# Side-chain edits in a minibinder against NinG

The target is the bacteriophage lambda NinG protein from Yersinia.

Target sequence: MINKLPNHRNCKVCKTRFKPDRVETWWCCPEHKEEYCILLYRKDRERRQKKKSVADKQLAKTQKDELKARREKLKTKPQRMAEAQAAFNKYVRLKYLGVPCISCGRYPEQKYGGTMECGHYRSRGSTPHLRFNLHNTGSQCVYCNRHLSGNVAGFRIGLIERDGLDKVQEVDSSHETRKFDIPYLIRIKTIFTKKAKMLEKRRSHFQEVAA

Starting binder sequence: MSYSVFKLAEEGVSEEDVEELREALDEAEGDDEELQELLNDFAEEYGVIVVEFDSAEQLRDFLDAFGDVSEEAVQEAIVMLEAGEPTVVVGRER

The predicted pose of the binder on its target:
Amino acid sequence: MINKLPNHRNCKVCKTRFKPDRVETWWCCPEHKEEYCILLYRKDRERRQKKKSVADKQLAKTQKDELKARREKLKTKPQRMAEAQAAFNKYVRLKYLGVPCISCGRYPEQKYGGTMECGHYRSRGSTPHLRFNLHNTGSQCVYCNRHLSGNVAGFRIGLIERDGLDKVQEVDSSHETRKFDIPYLIRIKTIFTKKAKMLEKRRSHFQEVAA
Amino acid sequence: MSYSVFKLAEEGVSEEDVEELREALDEAEGDDEELQELLNDFAEEYGVIVVEFDSAEQLRDFLDAFGDVSEEAVQEAIVMLEAGEPTVVVGRER
Repeated sequence: MINKLPNHRNCKVCKTRFKPDRVETWWCCPEHKEEYCILLYRKDRERRQKKKSVADKQLAKTQKDELKARREKLKTKPQRMAEAQAAFNKYVRLKYLGVPCISCGRYPEQKYGGTMECGHYRSRGSTPHLRFNLHNTGSQCVYCNRHLSGNVAGFRIGLIERDGLDKVQEVDSSHETRKFDIPYLIRIKTIFTKKAKMLEKRRSHFQEVAA
Repeated sequence: MSYSVFKLAEEGVSEEDVEELREALDEAEGDDEELQELLNDFAEEYGVIVVEFDSAEQLRDFLDAFGDVSEEAVQEAIVMLEAGEPTVVVGRER
């Protein structure tokens, strides 16, 4: 690398234009040499403190990740099933946000808080293999889900209208013994959590555009 | 009905382009000719393979046609197909 001496420079302290005598001379006078050295010392100290701060943040992240991994290893299969089901159910609620109850056709009423639940057409207890099947689920009002024991007859009619008779007949006739192993439950949780976040992002964009 | 659209490669097509395709597919639901035209037009414009799959087995059988496949994206698509969501996949030609 070739460094040539320029005819003129601006002093790093006072910004005054001067003619340097050496490539390393960034000050116009001896008084400003001292101040420039102080400026360099302060910049070096700030750089070292910044580097230490970055290293401390990296260590804290590593320790947090190790603790998270340890907690993840200790989770039981029932806990992982509950997490997977919660992520899946949240996705269903977001997917059908604003859509009428699948089993009665009514819109959420403000006097009941406007709350919709993820209803299951065939119950998770009697058909556990269908608990992550979207054609077995729908947005359902609290009244139908809790006070009418799921309103199964109405649910079926709503599913025929939404998905078609063939899909509902597939759900009706579905019978299998399926065990959801821990790796699959982890995938369900991860994927449906991601899909739910995408739906929340889409709704935020629609609200901004409509305004 | 909401479509899931997955890109299998990181390059070539942006997440914004994928979202625009998904929105167009949702608007064209129920018109098979418009749906097929949308897939063909997208494939031609970006130089990619665009396919709607009916099952996870179909996707697994078709994977050899795609280049530079992300395993994570394939796993996501398989899970959504097994859950019964309409799924379109965008991938690079091998």

All structures and effects on binding described here come from computation rather than experiment.

## Trial 1: E19→D and G91→F

Predicted binding after E19→D and G91→F is worse than that of the starting design. In the binder's first helix, E19 rests against target R202 and forms a salt bridge with it, whereas the shorter aspartate makes no lasting contact. Binder position 91, in the third strand, stays off the interface with either residue. The cost could come from the lost bridge or from fitting a large ring into the fold, and neither edit is kept.

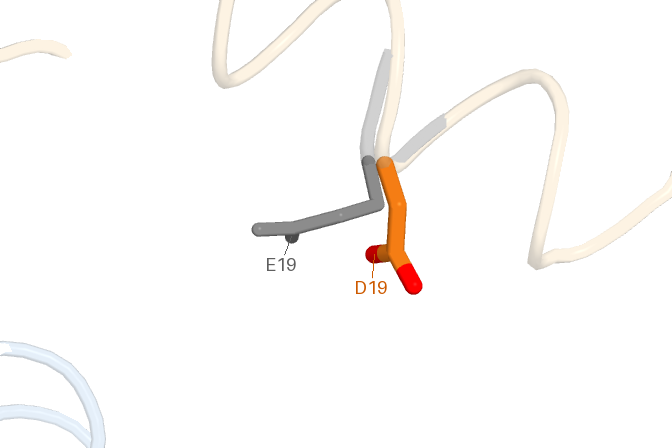
E19→D, with the old binder overlaid on the new pose, the old side chain gray and the new one orange; target residues, blue in other close-ups, are too distant to appear. The close-ups each come from a single predicted structure, whose polar contacts are dashed; the text follows the consensus of the predictions, so the two can differ.

## Trial 2: F6→I

The edit F6→I raises the computed affinity relative to the running best. In the binder's first strand, both side chains only graze target K195, so their own contacts do not explain the gain. The effect may be indirect, since binder E76 now lies against K195 and pairs with its charge. I6 is carried forward.

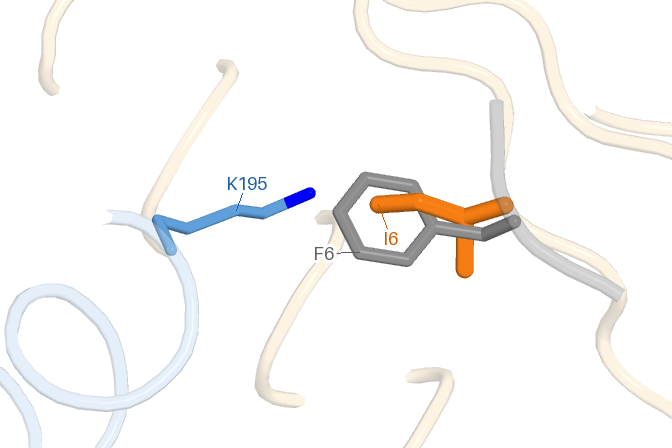
F6→I beside target K195.

## Trial 3: E19→Y, R22→W and A83→L

Calculations indicate that E19→Y, R22→W and A83→L together disfavor complex formation. Both new aromatic rings reach target M198, but binder position 19 gives up its salt bridge to target R202. In the binder's fourth helix, L83 keeps the backbone hydrogen bond to target L134 while shifting its packing from that residue to F132 and F192. Neighboring binder E82 loses its links to target R178 and Y184, so the added bulk may displace useful polar contacts. All three edits are dropped.

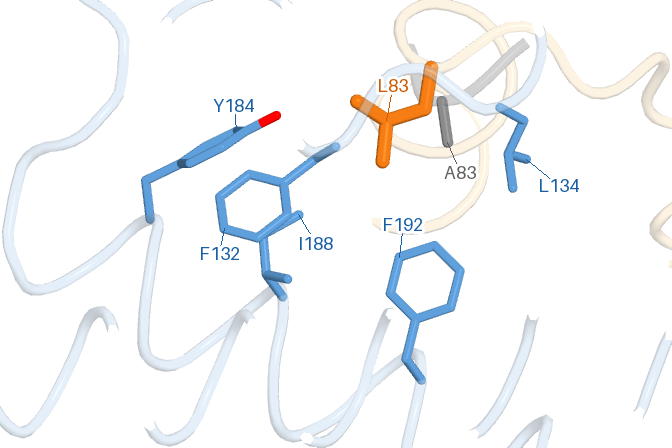
A83→L among target F132, L134, Y184, I188 and F192.

## Trial 4: S4→Q

The modelled effect of S4→Q on binding is negative. Serine in the binder's first strand hydrogen-bonds to target K195, which glutamine hardly contacts, and binder E85 also loses its hydrogen bond to target Y91. The short hydroxyl side chain seems better placed for this lysine, and S4 stays.

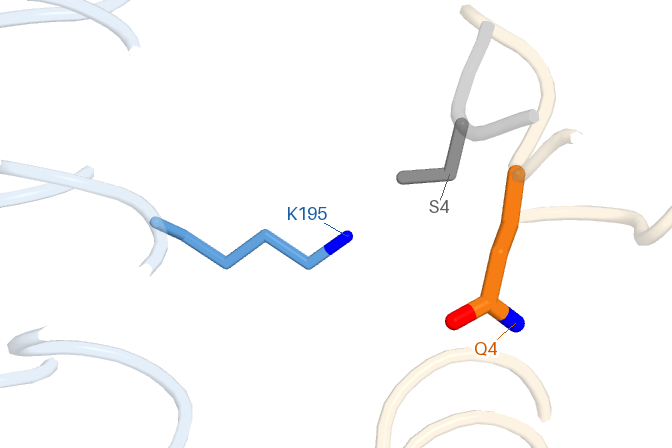
S4→Q beside target K195.

## Trial 5: I6→T and E19→D

Following I6→T and E19→D, the binder is predicted to bind about as strongly as before. T6 loses a marginal contact with target K195, and D19 again lacks the salt bridge to target R202. Binder D26 pairs with that arginine instead, which may compensate. The running best is unchanged.

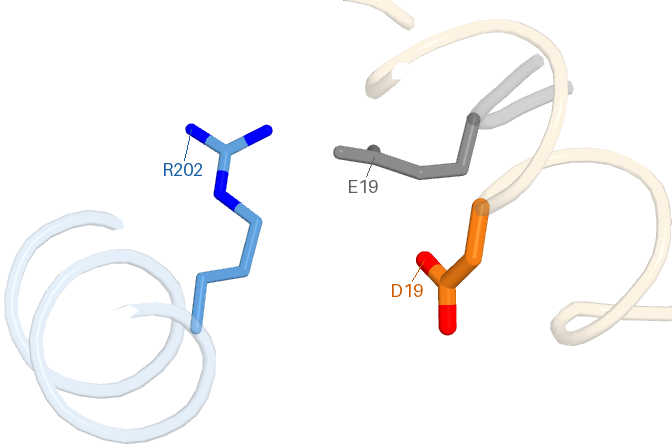
E19→D with target R202.

## Trial 6: S2→T and E85→S

One would expect the variant with S2→T and E85→S to bind far more weakly than the running best. Both positions lie in binder loops, and T2 gains a hydrogen bond to target K95. Binder E85 offers a hydrogen bond to target Y91, a salt bridge to K95 and packing against L134, of which serine retains only a faint touch on L134. Losing these contacts is the likelier cause, though the edits are not tested apart. Neither is kept.

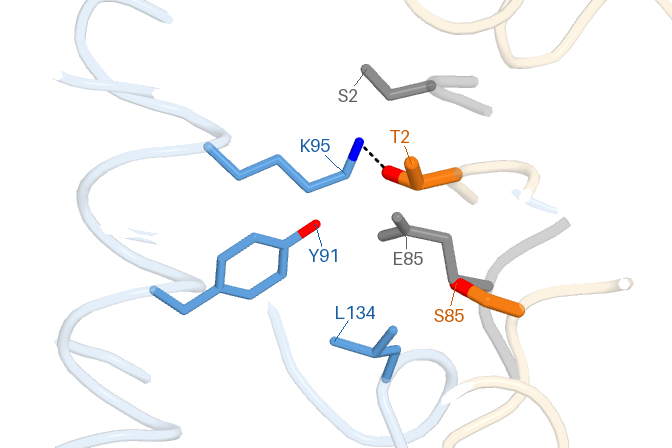
E85→S and S2→T with target Y91, K95 and L134.

## Trial 7: R22→E and I49→N

Computed binding after R22→E and I49→N is better than that of the running best. In the binder's first helix, R22 puts a positive charge next to target R202, while glutamate forms salt bridges with both R202 and K195. Binder D26 also pairs with R202, and binder E19 switches to target K201. Position 49, in the binder's second strand, has no stable target contact before or after, so turning repulsion into attraction is the plausible explanation. Both edits are carried forward.

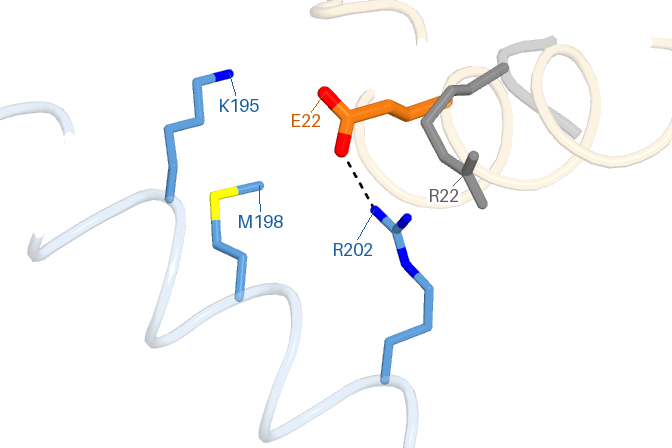
R22→E with target K195, M198 and R202.

## Trial 8: S70→D and M80→V

With S70→D and M80→V, predicted affinity rises above that of the running best. In the binder's fourth helix, M80 lies against target Y91, I191, F192 and K195, while valine merely brushes I191. However, binder V79 now meets target Y184 and I188, and binder A83 meets target F192, suggesting that a smaller residue lets the helix seat better. Binder loop position 70 stays off the interface. Both edits join the running best.

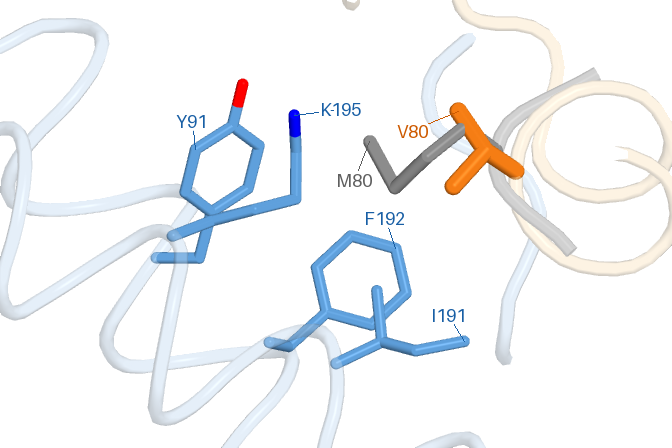
M80→V among target Y91, I191, F192 and K195.

## Trial 9: Q75→D

The calculations indicate that Q75→D disfavors complex formation. Glutamine in the binder's fourth helix lies along target R187, which aspartate scarcely reaches. A complementary charge apparently cannot make up for the shorter side chain, and the edit is discarded.

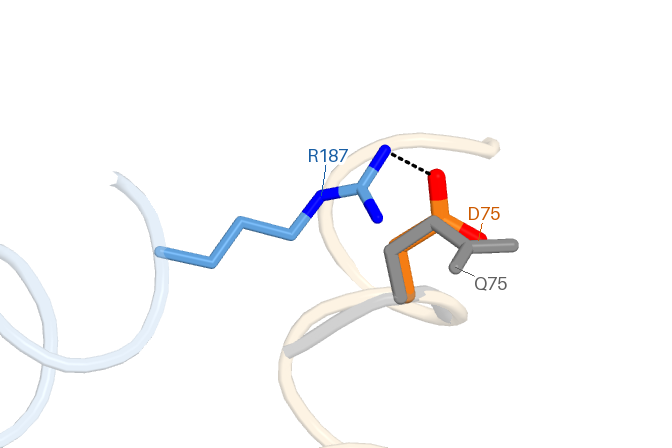
Q75→D beside target R187.

## Trial 10: F62→M and V80→M

The predicted effect of F62→M and V80→M on binding is strongly negative. Position 62, in the binder's third helix, engages the target with neither residue. The restored M80 contacts target F192 and K195, but binder V79 and A83 lose the packing gained in trial 8. This fits the idea that bulk at position 80 hinders its neighbors, although M62 could also disturb the fold. Both edits are dropped.

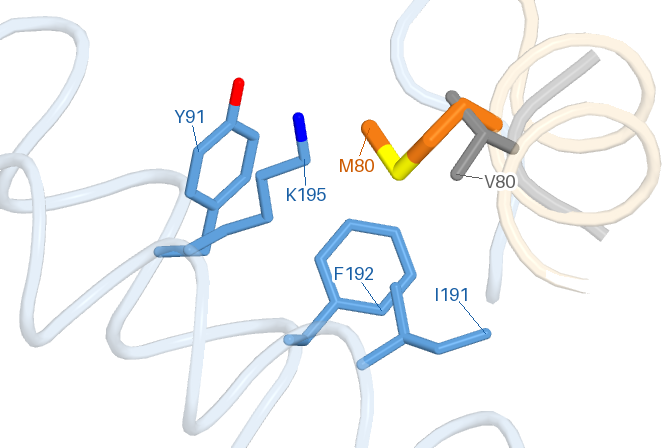
V80→M among target Y91, I191, F192 and K195.

## Trial 11: E82→A

Following E82→A, the binder is expected to bind much more weakly. Glutamate in the binder's fourth helix forms a salt bridge with target R178 and a hydrogen bond with target Y184, and alanine can make neither. As a lone edit, this is good evidence that these polar contacts matter. E82 stays.

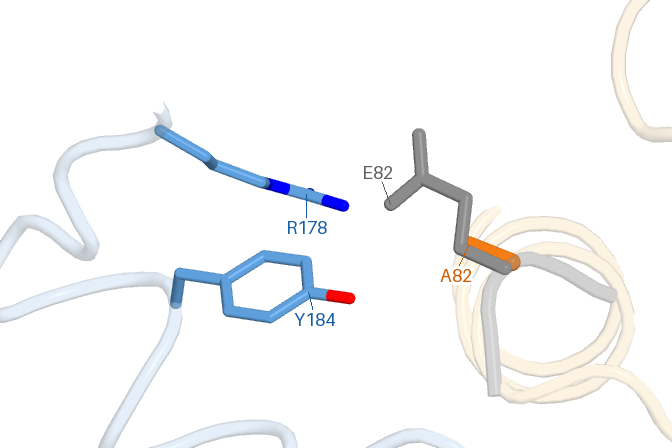
E82→A with target R178 and Y184.

## Trial 12: E23→W, Q75→M and E85→I

One would expect the variant with E23→W, Q75→M and E85→I to bind more tightly than the running best. In the binder's first helix, W23 extends the contact with target R202 to H205 and F206. Binder M75 preserves the packing against target R187. Binder I85 gives up polar links to target Y91, K95 and K195, but still rests on L134 and now also on F192 and K195. Together with trial 6, this suggests that position 85 needs packing more than charge. No single edit can be credited, and all three are carried forward.

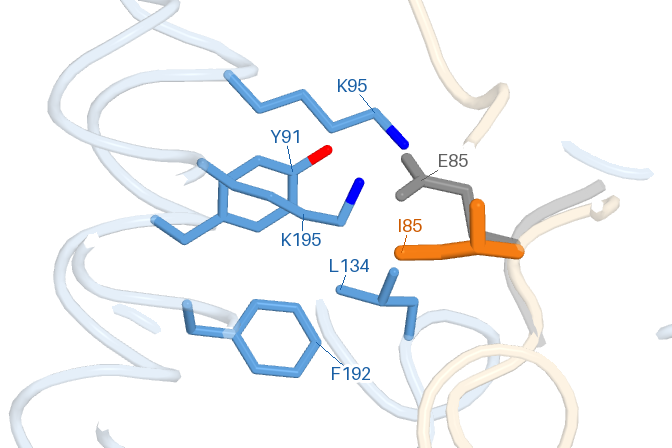
E85→I among target Y91, K95, L134, F192 and K195.

## Trial 13: E19→Q and V79→A

Modelled binding after E19→Q and V79→A is far worse than that of the running best. Binder V79 nestles among target Y184, R187, I188 and I191, whereas alanine reaches only Y184. Binder position 19 also loses its contact with target M198. An underfilled hydrophobic patch probably contributes, though the two effects cannot be separated. Neither edit is kept.

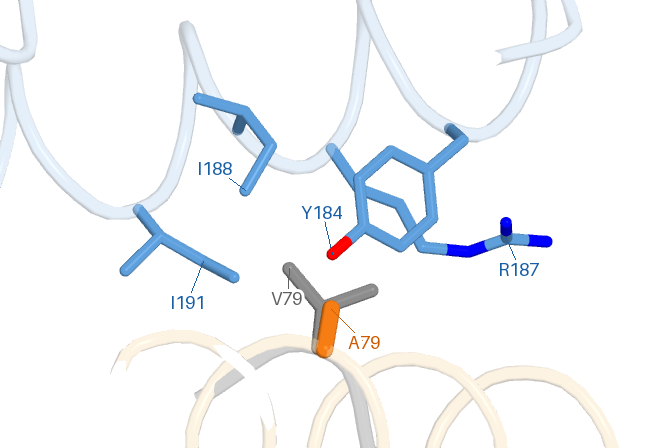
V79→A among target Y184, R187, I188 and I191.

## Trial 14: E19→R and G84→E

With E19→R and G84→E, computed affinity falls far below that of the running best. Binder R19 leaves target M198 and brings its positive charge near target K194. In the binder loop, E84 gains a salt bridge to target K167 and leans on H135, but loses the backbone hydrogen bond that glycine makes to that histidine. Repulsion or a strained loop could be responsible, since glycine allows backbone shapes that other residues resist. Both edits are discarded.

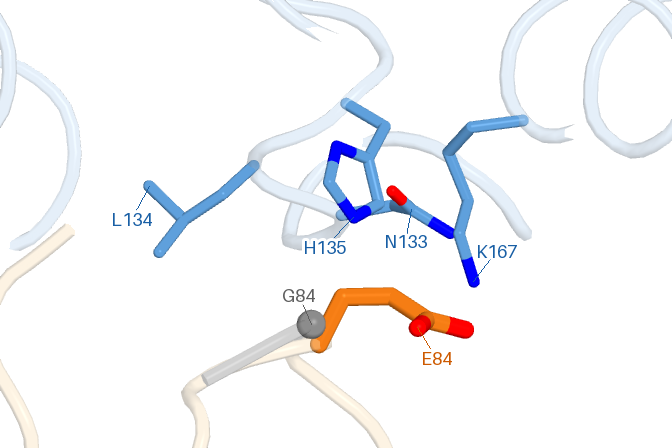
G84→E with target N133, L134, H135 and K167.

## Trial 15: W23→Q and V80→Y

Calculations indicate that W23→Q and V80→Y strongly disfavor complex formation. Binder Q23 only skims target R202, losing the tryptophan's broad contact with R202, H205 and F206. Binder Y80 keeps target I191 and adds K195, while binder E19 loses target M198. Both the missing aromatic surface and renewed bulk at position 80 may contribute. Neither edit is kept.

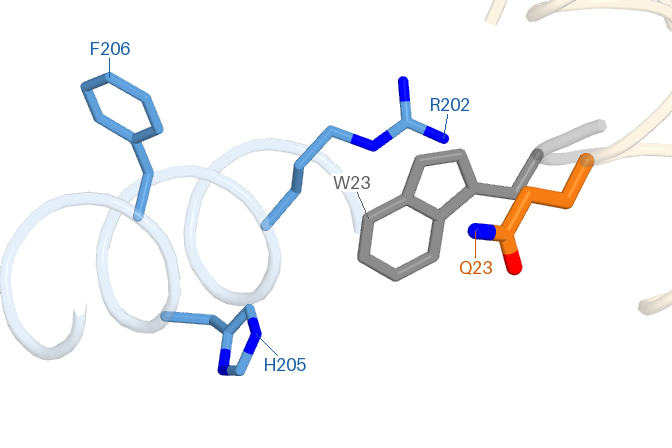
W23→Q with target R202, H205 and F206.

## Final design

The best design is the one from trial 12, with predicted binding far better than at the start. It carries F6→I, R22→E, E23→W, I49→N, S70→D, Q75→M, M80→V and E85→I.

Final binder sequence: MSYSVIKLAEEGVSEEDVEELEWALDEAEGDDEELQELLNDFAEEYGVNVVEFDSAEQLRDFLDAFGDVDEEAVMEAIVVLEAGIPTVVVGRER

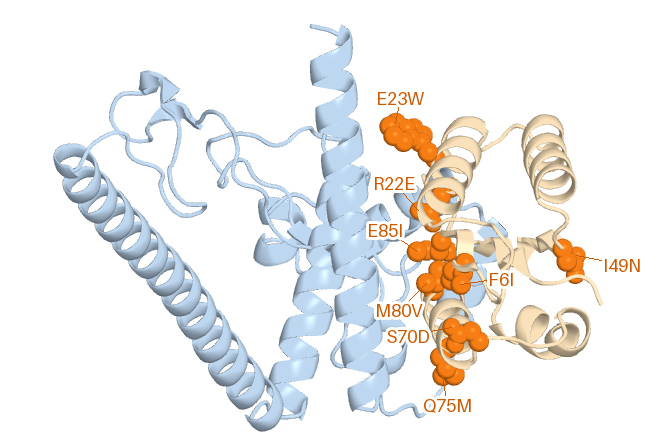
The final complex, with the target pale blue, the binder pale orange and side chains that differ from the start as orange spheres.

## What this target wants

The predictions favor a fourth helix and following loop that fit closely against target Y184, I188, I191, F192 and L134. On the binder, that means valine at 79, compact residues at 80 and 83, and a hydrophobic side chain such as isoleucine at 85. Position 75 needs the length to lie along target R187, and in the first helix a large aromatic residue at 23 covers target R202, H205 and F206. Most of these preferences are inferred from combined edits.

The favored polar contacts join binder E82 to target R178 and Y184, binder S4 to target K195, and the backbone of binder A83 and G84 to target L134 and H135. Acidic residues suit this basic surface, with binder D26 pairing with target R202 and binder E72 with target R187. At the edge of the interface, isoleucine is preferred to phenylalanine at binder position 6.

The predictions argue against arginine at binder positions 19 and 22, bulk at 80, replacing G84, and shortening the side chains at 23, 75, 79, 82 or 85.